# Substitutions in a minibinder against a SpoIIAA-like protein

Our target is a SpoIIAA-like protein from Hyphomicrobiales.

Target sequence: MLAIEKQEEDRVFVHLCGPLNADLMQAGLEDLIEAAEDLTNGTMLYVIDDFEWPTAGALAVELKMMPDLLRLLGKFRKCAVLCDAGWIRKVAEIEGMLIPGLEIKSFVSKDREAAENWLTRA

Starting binder: NDKEFKKKILAALMLFQGGAILAFAIVKRGLETEEEIREFFEEAKEEVERFAENDDEEGYKEYLRRLLQ

Every structure here is predicted, and every binding outcome is computed from those structures rather than measured.

## A11L

We begin in the binder's first helix, where A11 rests against target I99. With A11L, the complex seems about as tightly bound in the prediction. The model cannot place this candidate reliably, so contacts offer no explanation. Our starting design remains the parent sequence.

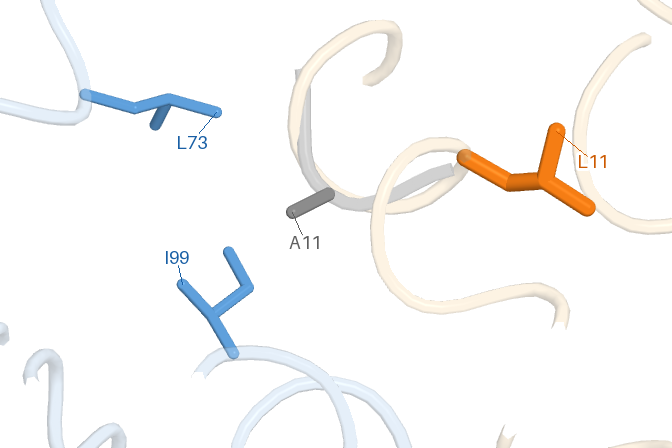
A11L overlaid on the earlier pose near target L73 and I99, with the old side chain gray, the new one orange and target residues blue. Throughout, dashed lines are the polar contacts of just the one model drawn; the text follows the consensus of the predictions, so the two can differ.

## L15M

Binder L15, also in helix 1, touches target L73 and I104 and makes backbone hydrogen bonds to Y46 and E95. L15M, placed in the parent sequence, shifts predicted binding very favorably. Methionine keeps Y46 and L73, trading the other partners for target M44 and C79. Its flexible, unbranched chain probably fits this hydrophobic recess better. We carry it forward.

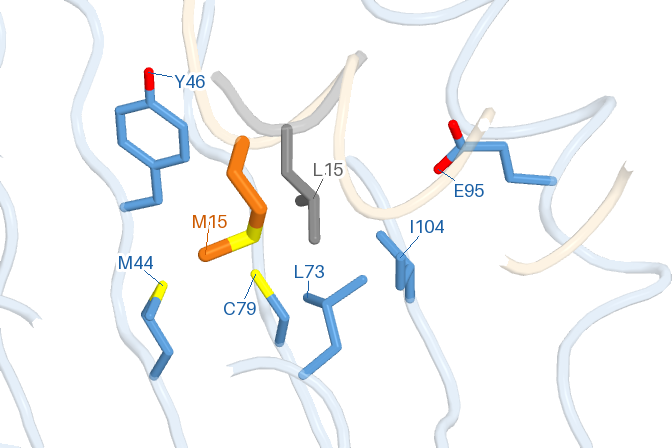
L15M among target M44, Y46, L73 and C79.

## I9F and F24D

Binder I9 in helix 1 meets target M66 and L70, while F24 in helix 2 meets target V91. Compared with the parent sequence, I9F and F24D produce much tighter predicted binding. F9 offers the same partners a broader surface, and D24 forms a salt bridge with target K90, despite the nearby negative E93. Either substitution could drive the gain, and we keep both.

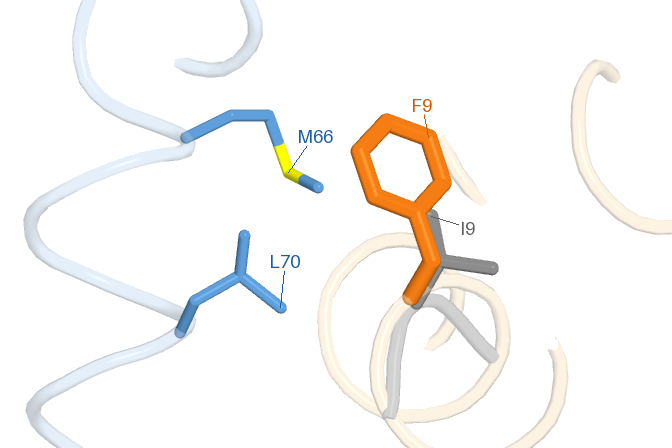
I9F beside target M66 and L70.

## L13R, F41Q, F51Y and R65K

Binder L13 touches target M66, and F41 in helix 3 touches L63 and M66. Binder F51 grazes target A56, while R65 has no lasting partner. This candidate is worth a look, because it greatly impairs predicted binding. R13 loses its contact, and Q41 exchanges packing for a hydrogen bond to the target L63 backbone. Removing hydrophobic cover from M66 is the likely cost.

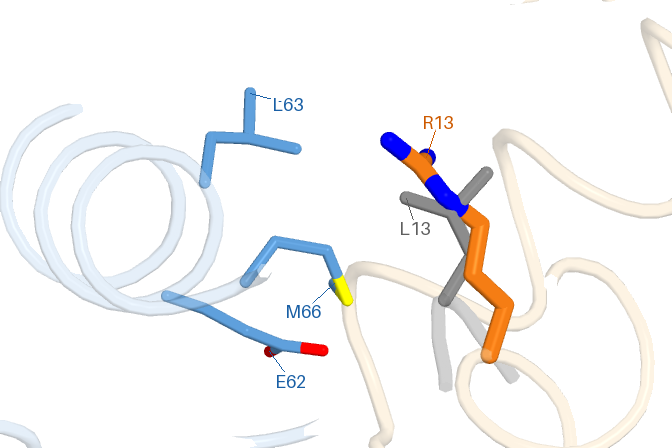
L13R near target E62, L63 and M66.

## K7Y, F16I, F41I and E57K

Binder K7 and E57 hydrogen-bond to the target backbone at M97 and A56, respectively. The binder's loop residue F16 nestles among target L2, M25, L29 and E62, and F41 covers L63 and M66. If you make these four substitutions, predicted binding goes down sharply. No dependable pose emerges, so we cannot trace the cause.

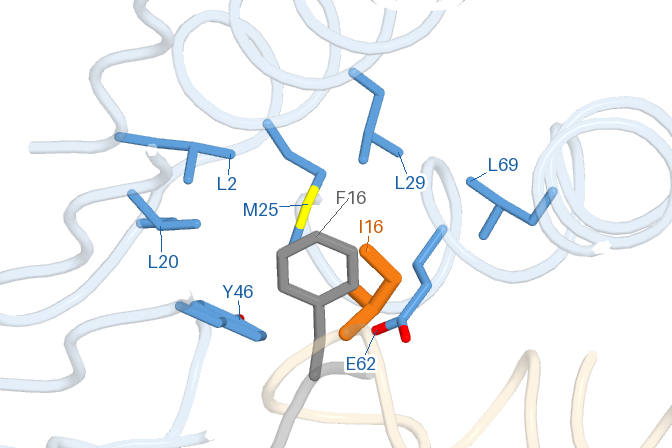
F16I with target L2, M25, L29 and E62.

## L13Q and A52L

Binder L13 leans on target M66, and A52 in helix 3 on target A56. Following L13Q and A52L, the binder is expected to bind far less tightly. Its placement is uncertain, so lost hydrophobic contact at 13 and crowding at 52 are only guesses.

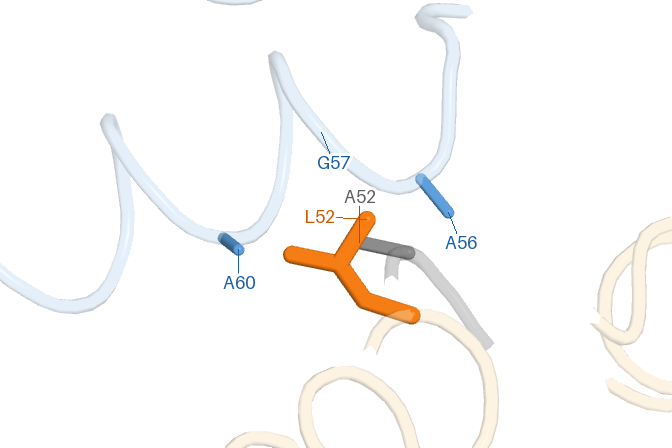
A52L near target A56, G57 and A60.

## F9Y, F16L, F51A and L64M

Binder F9 covers target M66 and L70, and F16 occupies its hydrophobic pocket. Binder F51 and L64 just brush target A56 and L59, respectively. With these substitutions, the modelled complex seems more loosely bound. Y9 keeps its partners and M64 settles against L59, but L16 no longer reaches target L2. Leucine may underfill the pocket, though this candidate doesn't isolate it.

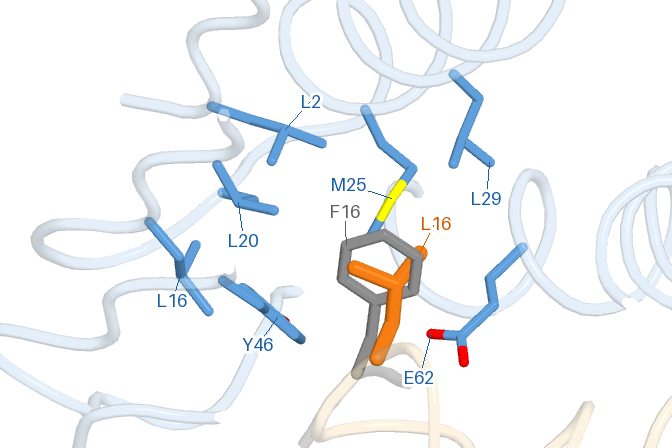
F16L with target L2, M25, L29 and E62.

## F9L and A12Y

In helix 1, binder F9 and A12 share target M66 and L70, and A12 also touches L69. Placing F9L and A12Y in the parent sequence shifts predicted binding very unfavorably. L9 hardly reaches L70, Y12 lies against L70 and L73, and binder F16 loses target L2 and M25. Perhaps this helix seats best with a large residue at 9 and a small one at 12.

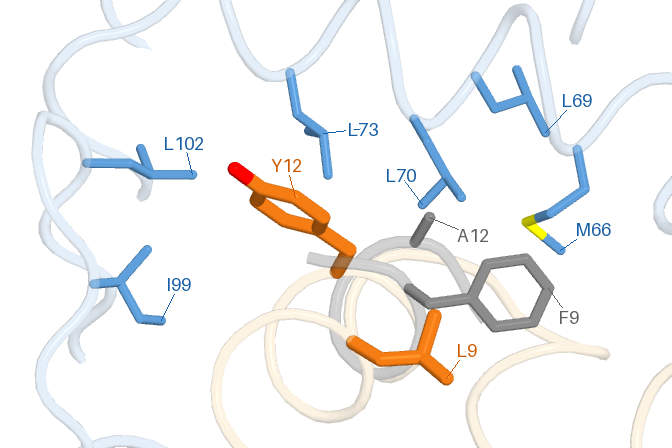
A12Y and F9L against target M66, L69, L70 and L73.

## K7R and V48I

Binder K7 bonds to the target M97 backbone, and V48 in helix 3 sits among target A56, L59, A60 and L63. Compared with the parent sequence, K7R and V48I produce much looser predicted binding. R7 moves to target L98 without the hydrogen bond, and I48 loses L63. Both preserve the chemistry, so shape probably matters at one site or both.

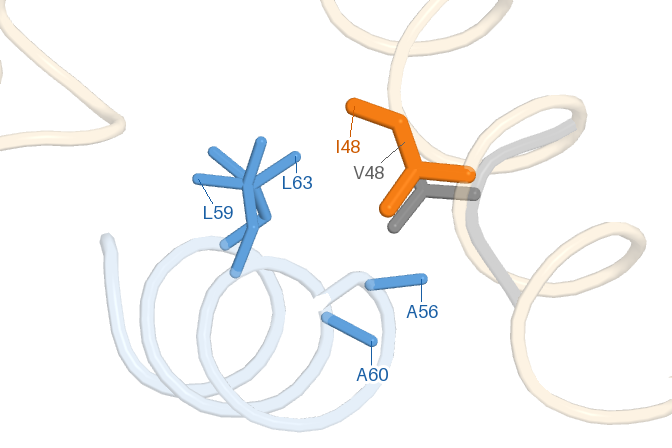
V48I among target A56, L59, A60 and L63.

## Q17H

Binder Q17 opens helix 2, touching target F51, E52 and W87 and bonding to the E52 backbone. Q17H deserves a look, because it impairs predicted binding on its own. Histidine touches target L16 and F51 but loses E52 and W87, suggesting that its ring fits this site less well.

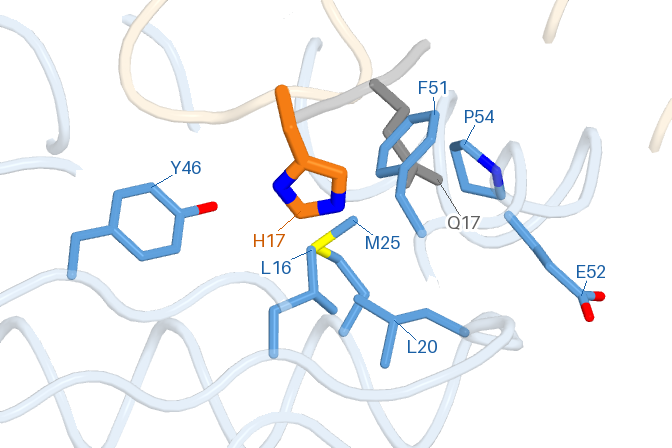
Q17H near target L16, F51 and E52.

## Q17L and F41I

Again we start from binder Q17, beside target F51, E52 and W87, along with F41 over target L63 and M66. If you make Q17L and F41I, predicted binding drops steeply. L17 touches only target L16, and I41 scarcely reaches L63. Apparently, being hydrophobic is not enough in at least one of these positions.

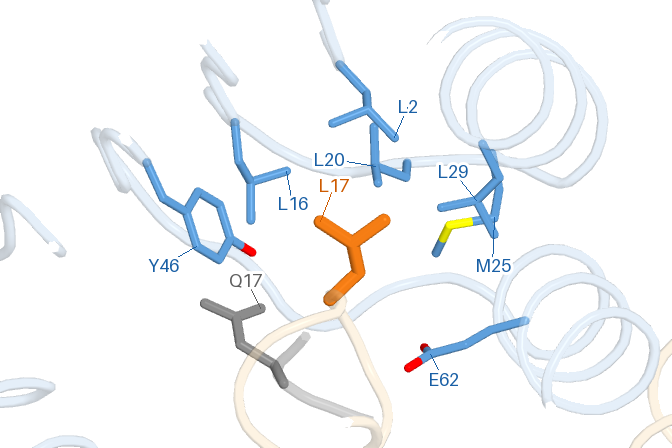
Q17L near target L16, L20 and Y46, with the old binder overlaid on the new pose.

## K45W and F51E

In helix 3, binder K45 lies along target L63 and K64, while F51 skims target A56. Following K45W and F51E, the binder is predicted to hold the target far less tightly. Both positions keep their partners, so local contacts don't explain it. The effect may be indirect, since binder Q17 loses target W87 and binder V48 loses L63.

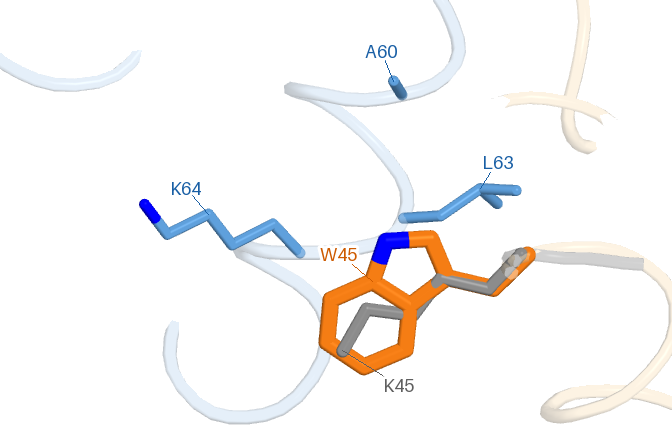
K45W beside target A60, L63 and K64.

## K8R, M14S, Q17P and Y60F

Binder K8 grazes target L70, L73 and I99, and M14 touches target I94. Binder Q17 and, in helix 4, Y60 bond to the target backbone at E52 and P54, respectively. With these substitutions, the predicted complex seems more tightly bound.

R8 now rests on I99, and S14 retains I94. Both hydrogen bonds disappear, yet P17 still touches target F51 and W87, and F60 still covers T55, A56 and L59. Proline may steady the start of helix 2 while preserving the W87 contact that histidine and leucine lose. We cannot divide the credit, and all four join the parent sequence.

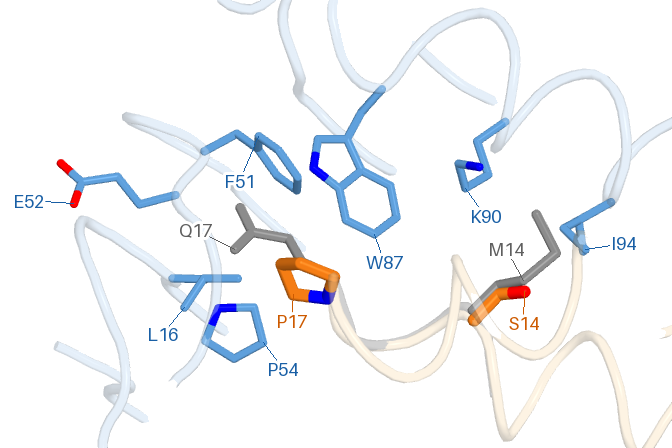
Q17P and M14S with target F51, E52, W87 and I94.

## L13Q, F16Q, A44M and F51L

Binder L13 touches target M66, F16 fills its pocket, and A44 and F51 lightly brush target L63 and A56, respectively. In the new parent sequence, these substitutions shift predicted binding unfavorably. The binder changes position. Q13 keeps M66, but Q16 leaves its pocket partners for target L69 and a backbone hydrogen bond to Y46. Losing the aromatic anchor plausibly contributes.

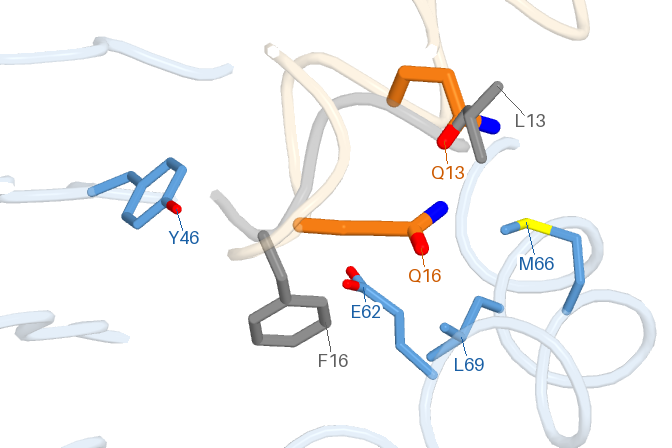
F16Q and L13Q near target Y46, E62, M66 and L69, with the old binder overlaid on the new pose.

## A12E, A44G, F60W and L64I

Binder A12 tucks among target M66, L69, L70 and L73, and A44 grazes L63. In helix 4, binder F60 covers target T55, A56 and L59, and L64 meets target W53. Compared with the parent sequence, this candidate produces much looser predicted binding. The pose moves, E12 retains only L73, W60 loses T55, and neither G44 nor I64 holds a contact. I suspect the charge in a hydrophobic patch, though the other substitutions may share the blame.

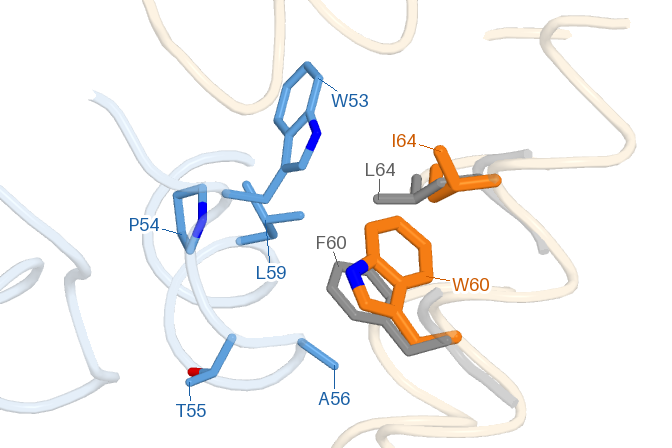
F60W and L64I beside target W53, T55, A56 and L59.

## K7R, F41H, K45L and R50E

Binder K7 bonds to target M97, F41 and K45 share target L63, F41 also covers M66, and R50 has no stable partner. This combination is worth a look, because it weakens predicted binding. H41 adds a hydrogen bond to the L63 backbone, and L45 gains target A60 and K64. However, R7 again abandons M97 for L98, and binder F9 loses target L70, which may outweigh those gains. The parent sequence stands.

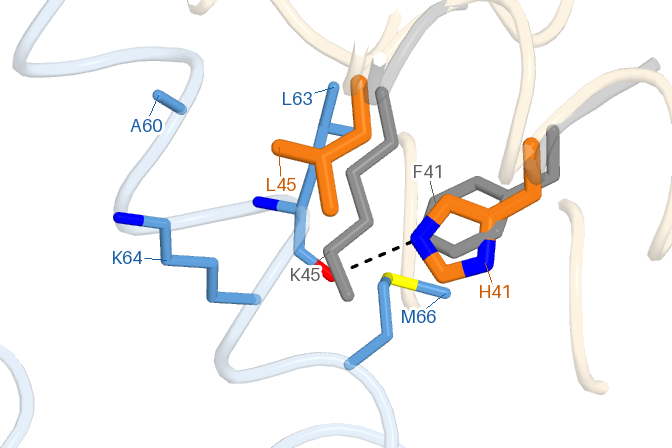
K45L and F41H with target A60, L63, K64 and M66.

## What this target wants from a binder

Our best design carries K8R, I9F, M14S, L15M, Q17P, F24D and Y60F. It is predicted to bind far better than the start, with a confidently modelled interface.

Final binder: NDKEFKKRFLAALSMFPGGAILADAIVKRGLETEEEIREFFEEAKEEVERFAENDDEEGFKEYLRRLLQ

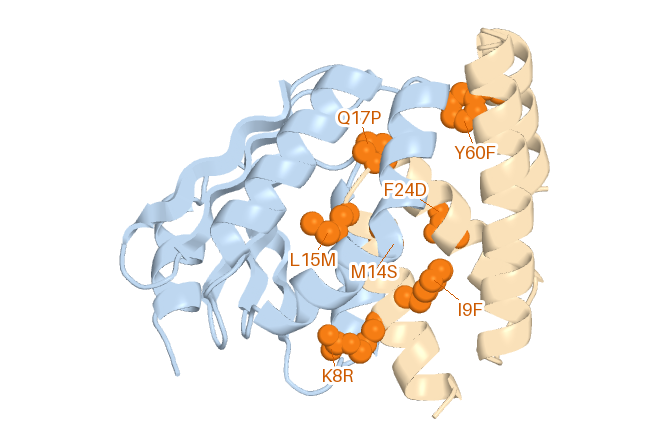
The final complex, with the target pale blue, the binder pale orange and the substituted side chains as orange spheres.

The predictions favor a closely fitted, largely hydrophobic interface. The clearest single gain is a flexible methionine at binder position 15, near target Y46. Most other preferences are inferred from combined substitutions. They point to phenylalanine at 16 for the pocket of target L2, M25 and L29, and to binder F9, L13, F41 and a small A12 around target M66. Binder V48 and F60 cover target A56 and L59.

At binder position 17, the favored residues keep contact with target F51 and W87. Among the polar contacts, the best model pairs binder K7 with the target M97 backbone and binder D24 with target K90.

The predictions discourage bulk or charge at 12, polar residues at 13, arginine at 7, and replacing the phenylalanines at 16 and 41. They also suggest that an added hydrogen bond is no guarantee of improvement, and that one can be spared when the packing around it survives.